Minibinder design against a bacterial gamma-glutamylcyclotransferase AIG2-like domain-containing protein

Target sequence: MASLIRNRDYIFVYGTLRKDSKNQMYHILARYADFVGVGTFMGKLYNIGEYPGTVPSDNPDDVVRGEVYALRDPNRVLKVLDDYEGCGQDDPSPTEFRRQKVNISLESGRNINAWIYIYNRSTDGLKVIPSGDYTQFIELKQ

Starting binder sequence: DEDEEDKEFYEELKEDLLEIVEDDDNPDEEFIEILEEAIEKLETDGDGDDDEIIAEPMRFVREHYKSAR

Every structure and binding effect described here is a computational prediction, and none was measured in an experiment.

1. What happens when the starting binder receives L17→W + I20→D + D28→T + A68→Y? The combination is predicted to destabilize the complex. Positions 17 and 20 lie in the binder's first helix, and 28 and 68 lie in loops. Neither the starting design nor the mutant can be placed reliably on the target, so there are no contacts to explain the result. The starting design remains the parent sequence, the one against which the next round is compared.

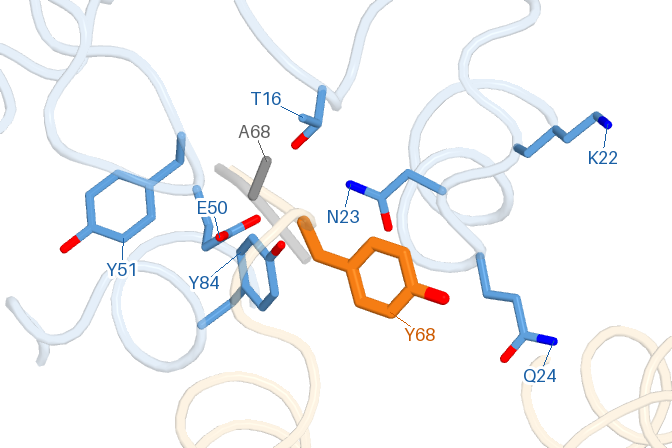
Binder mutation A68→Y is shown with target residues including N23, Q24, Y51 and Y84, with the old side chain in gray, the new one in orange and the target's residues in blue. Only one of the repeated predictions is pictured each time, with dashes for its possible hydrogen bonds; only those that persist from model to model count as bonds in the text.

2. How does Y65→W, in the binder's third helix, affect the complex? It is predicted to stabilize it. The binder now settles into a definite position, with W65 lying against the target's Q24 and M25, hydrogen bonding to Q24 and making a backbone hydrogen bond with N23. Tryptophan offers a broader ring than tyrosine while still being able to donate a hydrogen bond, which may suit this partly polar, partly greasy patch. The mutation joins the parent sequence.

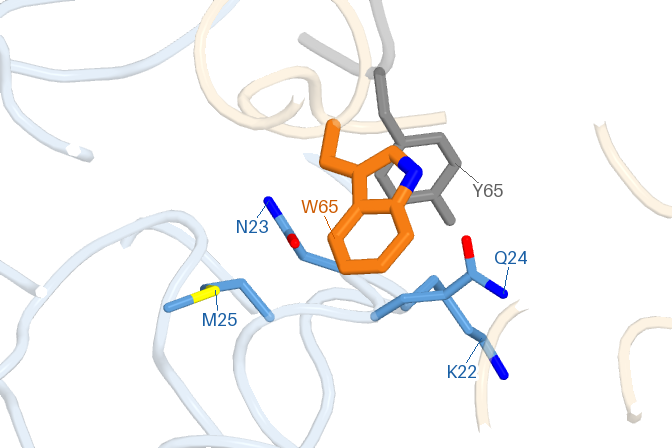
Binder mutation Y65→W is shown with target residues K22, N23, Q24 and M25.

3. What follows from E5→H, near the start of the binder's first helix? Predicted stability is essentially unchanged. E5 forms a salt bridge with the target's R76, whereas histidine simply rests against that arginine. Either the new contact makes up for the lost charge pair or, as often happens at exposed sites, the pair contributes little. The parent sequence keeps E5.

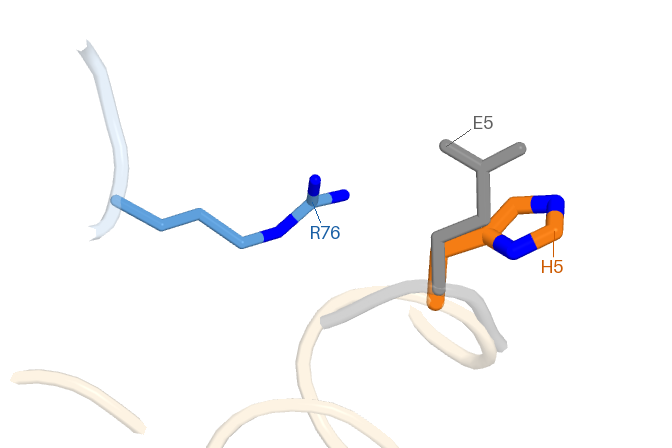
Binder mutation E5→H is shown with target residue R76.

4. Does D24→E, in a binder loop, make a difference? Yes, the longer acid is predicted to stabilize the complex. Aspartate hydrogen bonds to the target's Q24, while glutamate only grazes it, so the contacts do not account for the gain. E24 is carried forward.

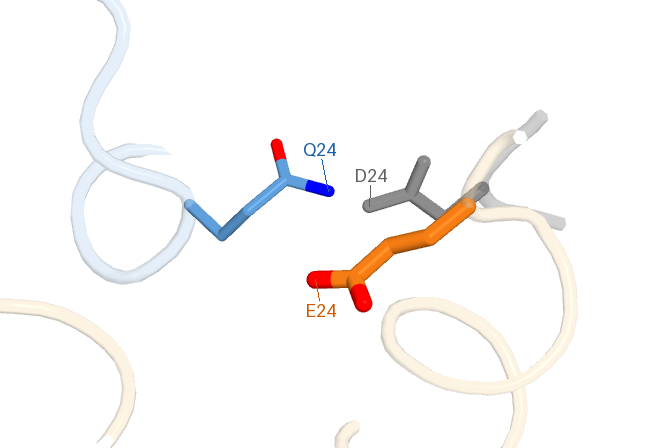
Binder mutation D24→E is shown with target residue Q24.

5. What does reversing a binder charge with E5→R do? The complex is predicted to be about as stable as before. The salt bridge to the target's R76 disappears, and R5 lies against that residue, bringing two positive charges close together. However, it also forms a salt bridge with the target's D73. These effects may offset each other, though the similar result with histidine suggests that the position is simply tolerant. The mutation is not kept.

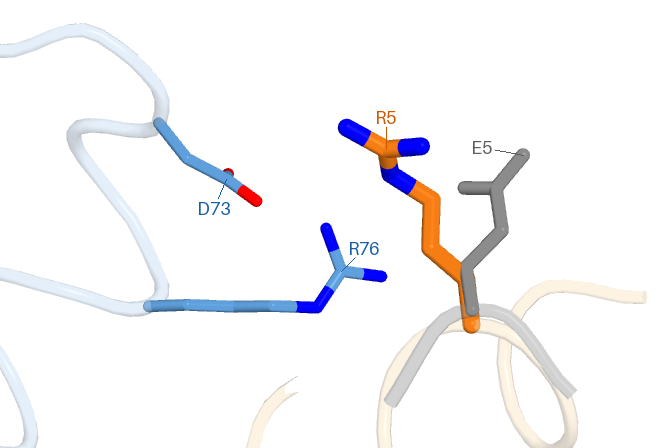
Binder mutation E5→R is shown with target residues D73 and R76.

6. What is the effect of M58→A in the binder's third helix? It is predicted to destabilize the complex severely. M58 nestles among the target's M25, V80, D83 and Y84, and with alanine in its place the binder has no dependable binding position. The long, flexible, nonpolar methionine probably fills a hollow that a lone methyl group cannot. M58 stays.

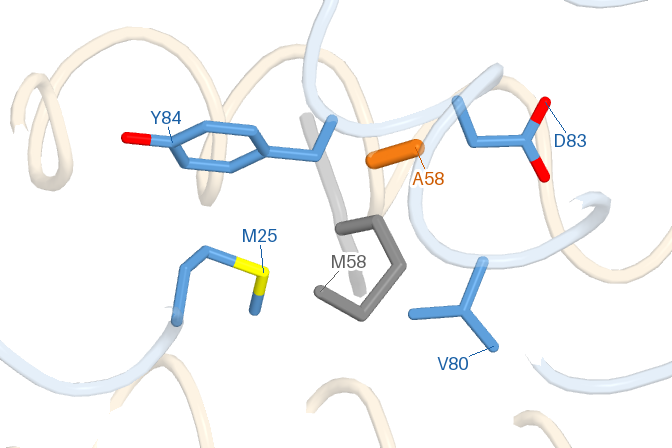
Binder mutation M58→A is shown with target residues M25, V80, D83 and Y84.

7. How does the binder fare with L13→F + E19→L in its first helix + E52→I in its third? Destabilization of the complex is predicted. Like leucine, F13 touches the target's I28, Y32 and V80, but the backbone hydrogen bond with Y32 is gone. L19 gives up glutamate's salt bridge to the target's R31, and position 52 trades a faint contact with D90 for one with K79. Elsewhere, the binder's F9 leaves V80 and its D51 loses a salt bridge to K79, although its R62 gains a hydrogen bond to the backbone of Y84. The lost polar contacts could explain the decline, but no single mutation can be blamed. All three are dropped.

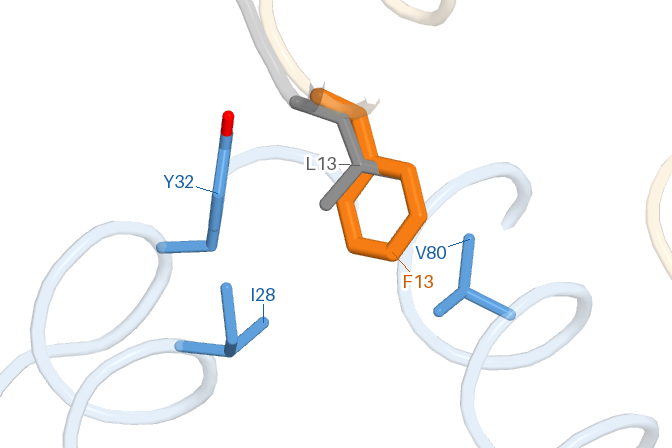
Binder mutation L13→F is shown with target residues I28, Y32 and V80.

8. What comes of Y10→E + E19→Q + M58→R + W65→I, spread over the binder's first and third helices? A large destabilization is predicted, and the binder can no longer be positioned with confidence. In the parent sequence, Y10 brushes the target's K79, E19 pairs with R31, M58 sits among M25, V80, D83 and Y84, and W65 covers Q24 and M25. Putting a charge into methionine's largely nonpolar site and removing the tryptophan ring are both plausible causes, but this round cannot separate them from the other changes. The parent sequence is retained.

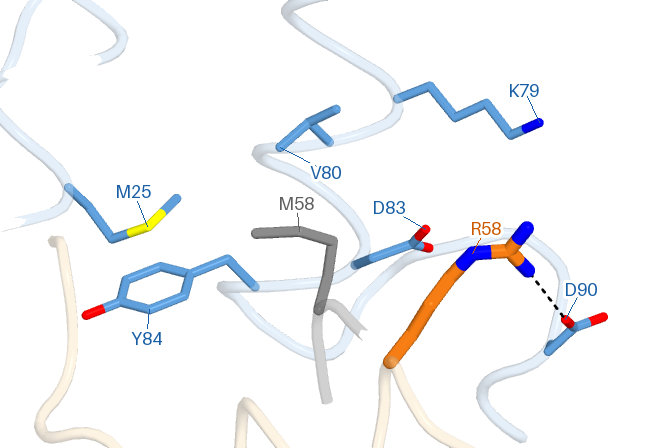
Binder mutation M58→R is shown with target residues including M25, V80, D83 and Y84.

9. What results from I20→L in the binder's first helix + D51→N + R59→K in its third? Together they are predicted to stabilize the complex. I20 lies against the target's Q24, H27, I28 and R31, while L20 keeps H27 and I28 and makes a backbone hydrogen bond with Q24. N51 still touches the target's K79 but cannot form aspartate's salt bridge, and K59 does not preserve arginine's bridge to D91. The binder's R62 gains contact with G86. Leucine may fit the target helix better, though its contribution is not isolated, and the lost salt bridges appear dispensable. All three mutations enter the parent sequence.

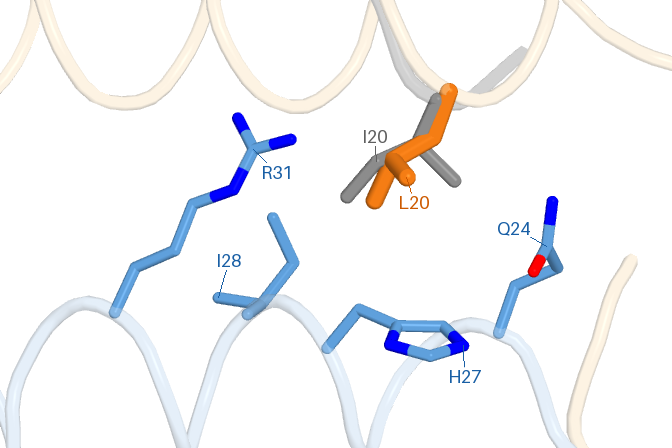
Binder mutation I20→L is shown with target residues Q24, H27, I28 and R31.

10. What does M58→A do in this updated binder? Once again, the prediction is a sharp destabilization of the complex. Methionine's contacts with the target's M25, V80, D83 and Y84 give way to a model with no trustworthy placement. The changes from round 9 apparently cannot substitute for this side chain, and M58 is kept.

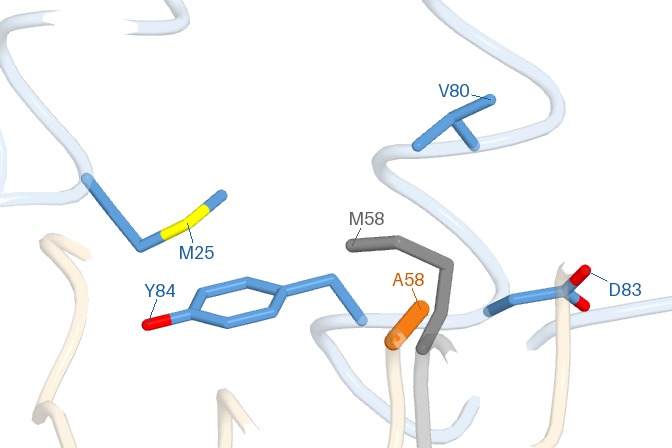
Binder mutation M58→A is shown with target residues M25, V80, D83 and Y84.

11. How does L13→Y, in the binder's first helix, turn out? It is predicted to destabilize the complex greatly. L13 fits against the target's I28, Y32 and V80 and makes a backbone hydrogen bond with Y32, whereas the tyrosine variant finds no reliable position. A rigid ring may crowd this nonpolar site, and its hydroxyl may lack a partner there. That reading fits round 7, where the hydroxyl-free phenylalanine still docked but belonged to an unfavorable combination. Leucine remains.

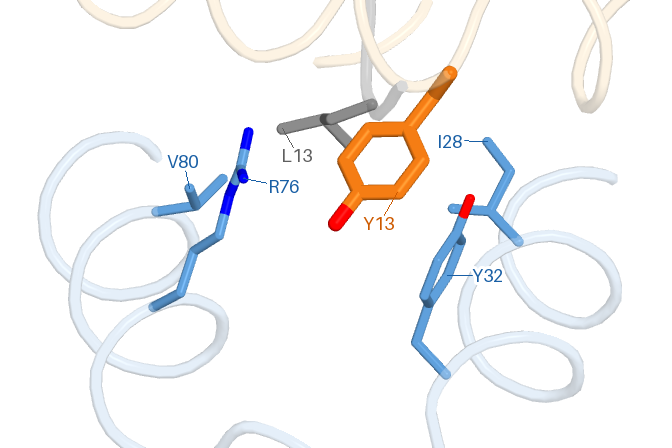
Binder mutation L13→Y is shown with target residues I28, Y32, R76 and V80.

12. What about E12→D + V21→A in the binder's first helix + A55→H in its third? The predicted effect is to stabilize the complex. Position 12 only skims the target's Y32 either way, and position 21 has no lasting target contact. A55 scarcely reaches the target's D83 and D90, but H55 lies against both and hydrogen bonds to D83. The binder's E24 also settles against the target's Q24. Histidine can donate a hydrogen bond to an acidic side chain, making it the likeliest contributor, although it is not tested alone. The whole set is carried forward.

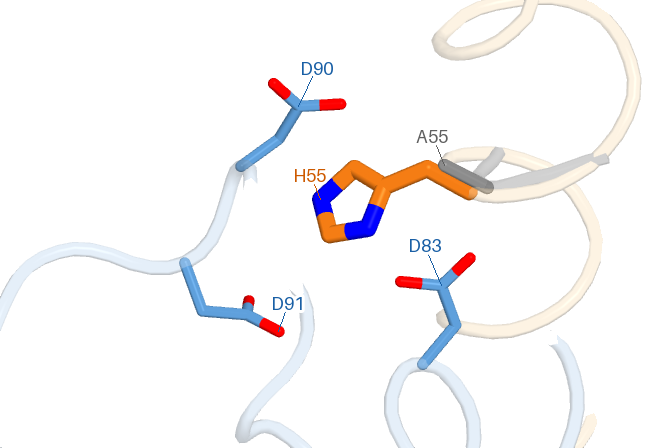
Binder mutation A55→H is shown with target residues D83, D90 and D91.

13. How does the complex respond to the binder mutations D12→I + H55→K + M58→F? It is predicted to be strongly destabilized. I12 has the same marginal contact with the target's Y32 as aspartate. K55 still lies against D83 and D90 but lacks histidine's hydrogen bond, and F58 keeps V80 and D83 while losing M25 and Y84. The binder's F9 also parts from V77, and its N51 from D90. A stiff ring may be unable to follow the hollow that methionine fills, and a positive charge near the target's acids does not rescue this combination. The individual effects are unresolved, and none of the mutations is kept.

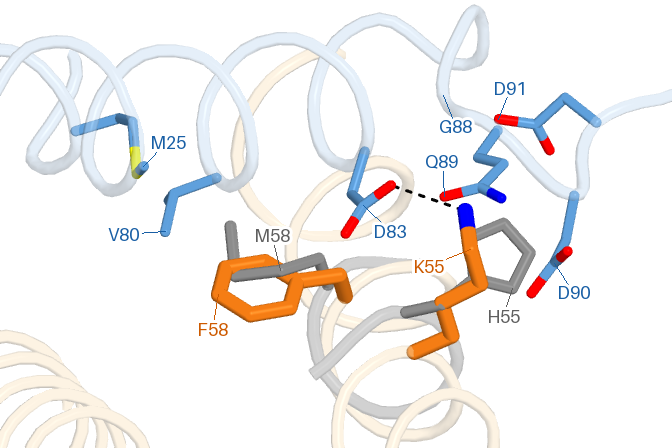
Binder mutations M58→F + H55→K are shown with target residues including M25, V80, D83 and D90.

14. With H55 in the parent sequence, what is the outcome of M58→A? The complex is predicted to lose a great deal of stability. This time the binder stays docked, and A58 touches the target's D83 and Y84 but falls short of M25 and V80. Other contacts rearrange: the binder's V61 meets M25, its K66 shifts from Y51 to E50, and its R69 makes a backbone-to-backbone hydrogen bond with Y14, while its L13 loses the hydrogen bond with Y32. Both alanine here and phenylalanine in round 13 miss M25, suggesting that reaching it is part of methionine's value. M58 is retained.

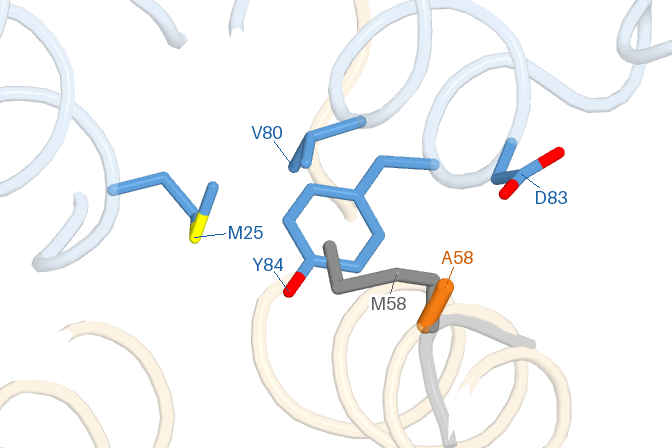
Binder mutation M58→A is shown with target residues M25, V80, D83 and Y84.

15. What does E5→R do to the present parent sequence? It is predicted to leave the stability of the complex much the same. R5 replaces the salt bridge to the target's R76 with a close approach of like charges, but the binder's E2 now pairs with R76. A neighboring acid seems able to take over, consistent with the tolerance of position 5. The parent sequence does not change.

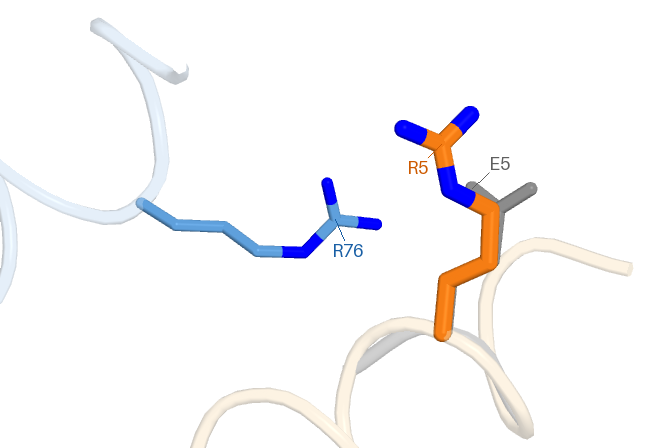
Binder mutation E5→R is shown with target residue R76.

16. What happens with E5→R + D6→T + K14→T in the binder's first helix + E43→Q in its second? This set is predicted to stabilize the complex. E5 and D6 both give up salt bridges to the target's R76. R5 hardly contacts it, but T6 hydrogen bonds to it, and the binder's E2 engages it through a salt bridge and a backbone hydrogen bond. The binder's Y10 gains contact with V80 as F9 loses it, and L20's hydrogen bond and E24's contact with the target's Q24 disappear. Positions 14 and 43 make no persistent target contact before or after. Since E5→R alone is neutral, the gain probably involves the other mutations, perhaps through the new arrangement around R76. All four are kept.

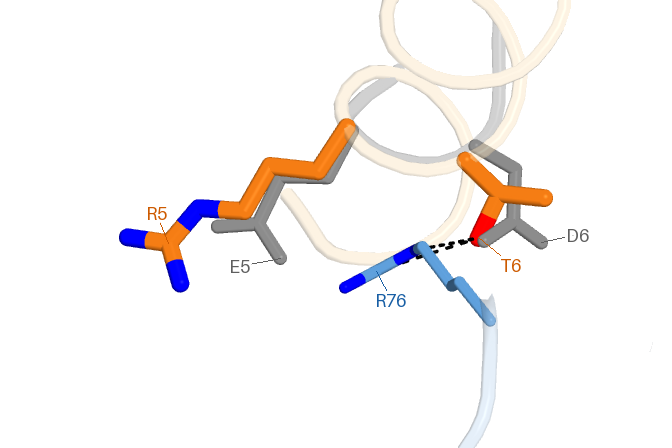
Binder mutations D6→T + E5→R are shown with target residue R76.

The design from round 16 is the best overall, with a confidently modelled interface and a complex predicted to be far more stable than the starting one.

Final binder sequence: DEDERTKEFYEDLTEDLLELAEDEDNPDEEFIEILEEAIEKLQTDGDGDDNEIIHEPMKFVREHWKSAR

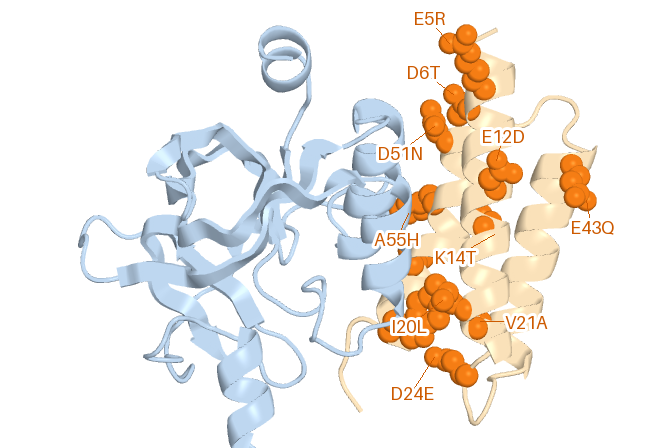
The whole final complex is shown with the target in pale blue, the binder in pale orange and the side chains that differ from the start as orange spheres.

The predictions favor a binder that lays its first and third helices across the target's helical stretches Q24–Y32 and R76–E85. The clearest preferences are methionine at binder position 58, reaching the target's M25, V80, D83 and Y84, leucine at 13, against I28, Y32 and V80, and tryptophan at 65, beside Q24. The binder's F9, Y10, L17, L20 and V61 extend this largely nonpolar surface in the final model.

Around that core, the models favor polar partners: binder H55 for the target's D83, E2 and T6 for R76, D16 for R31 and Y32, N51 for K79, R62 for the backbone of D83, and K66 for E85. The support for these comes from combined mutations or modelled contacts alone. Glutamate is preferred to aspartate at binder position 24, for reasons the contacts leave unclear, and position 5 accepts either charge. Individual salt bridges can often be given up without a predicted penalty. What the predictions most clearly warn against is shrinking M58 to alanine or putting tyrosine at 13, and combinations placing arginine or phenylalanine at 58, phenylalanine at 13, lysine at 55 or isoleucine at 65 are also disfavored.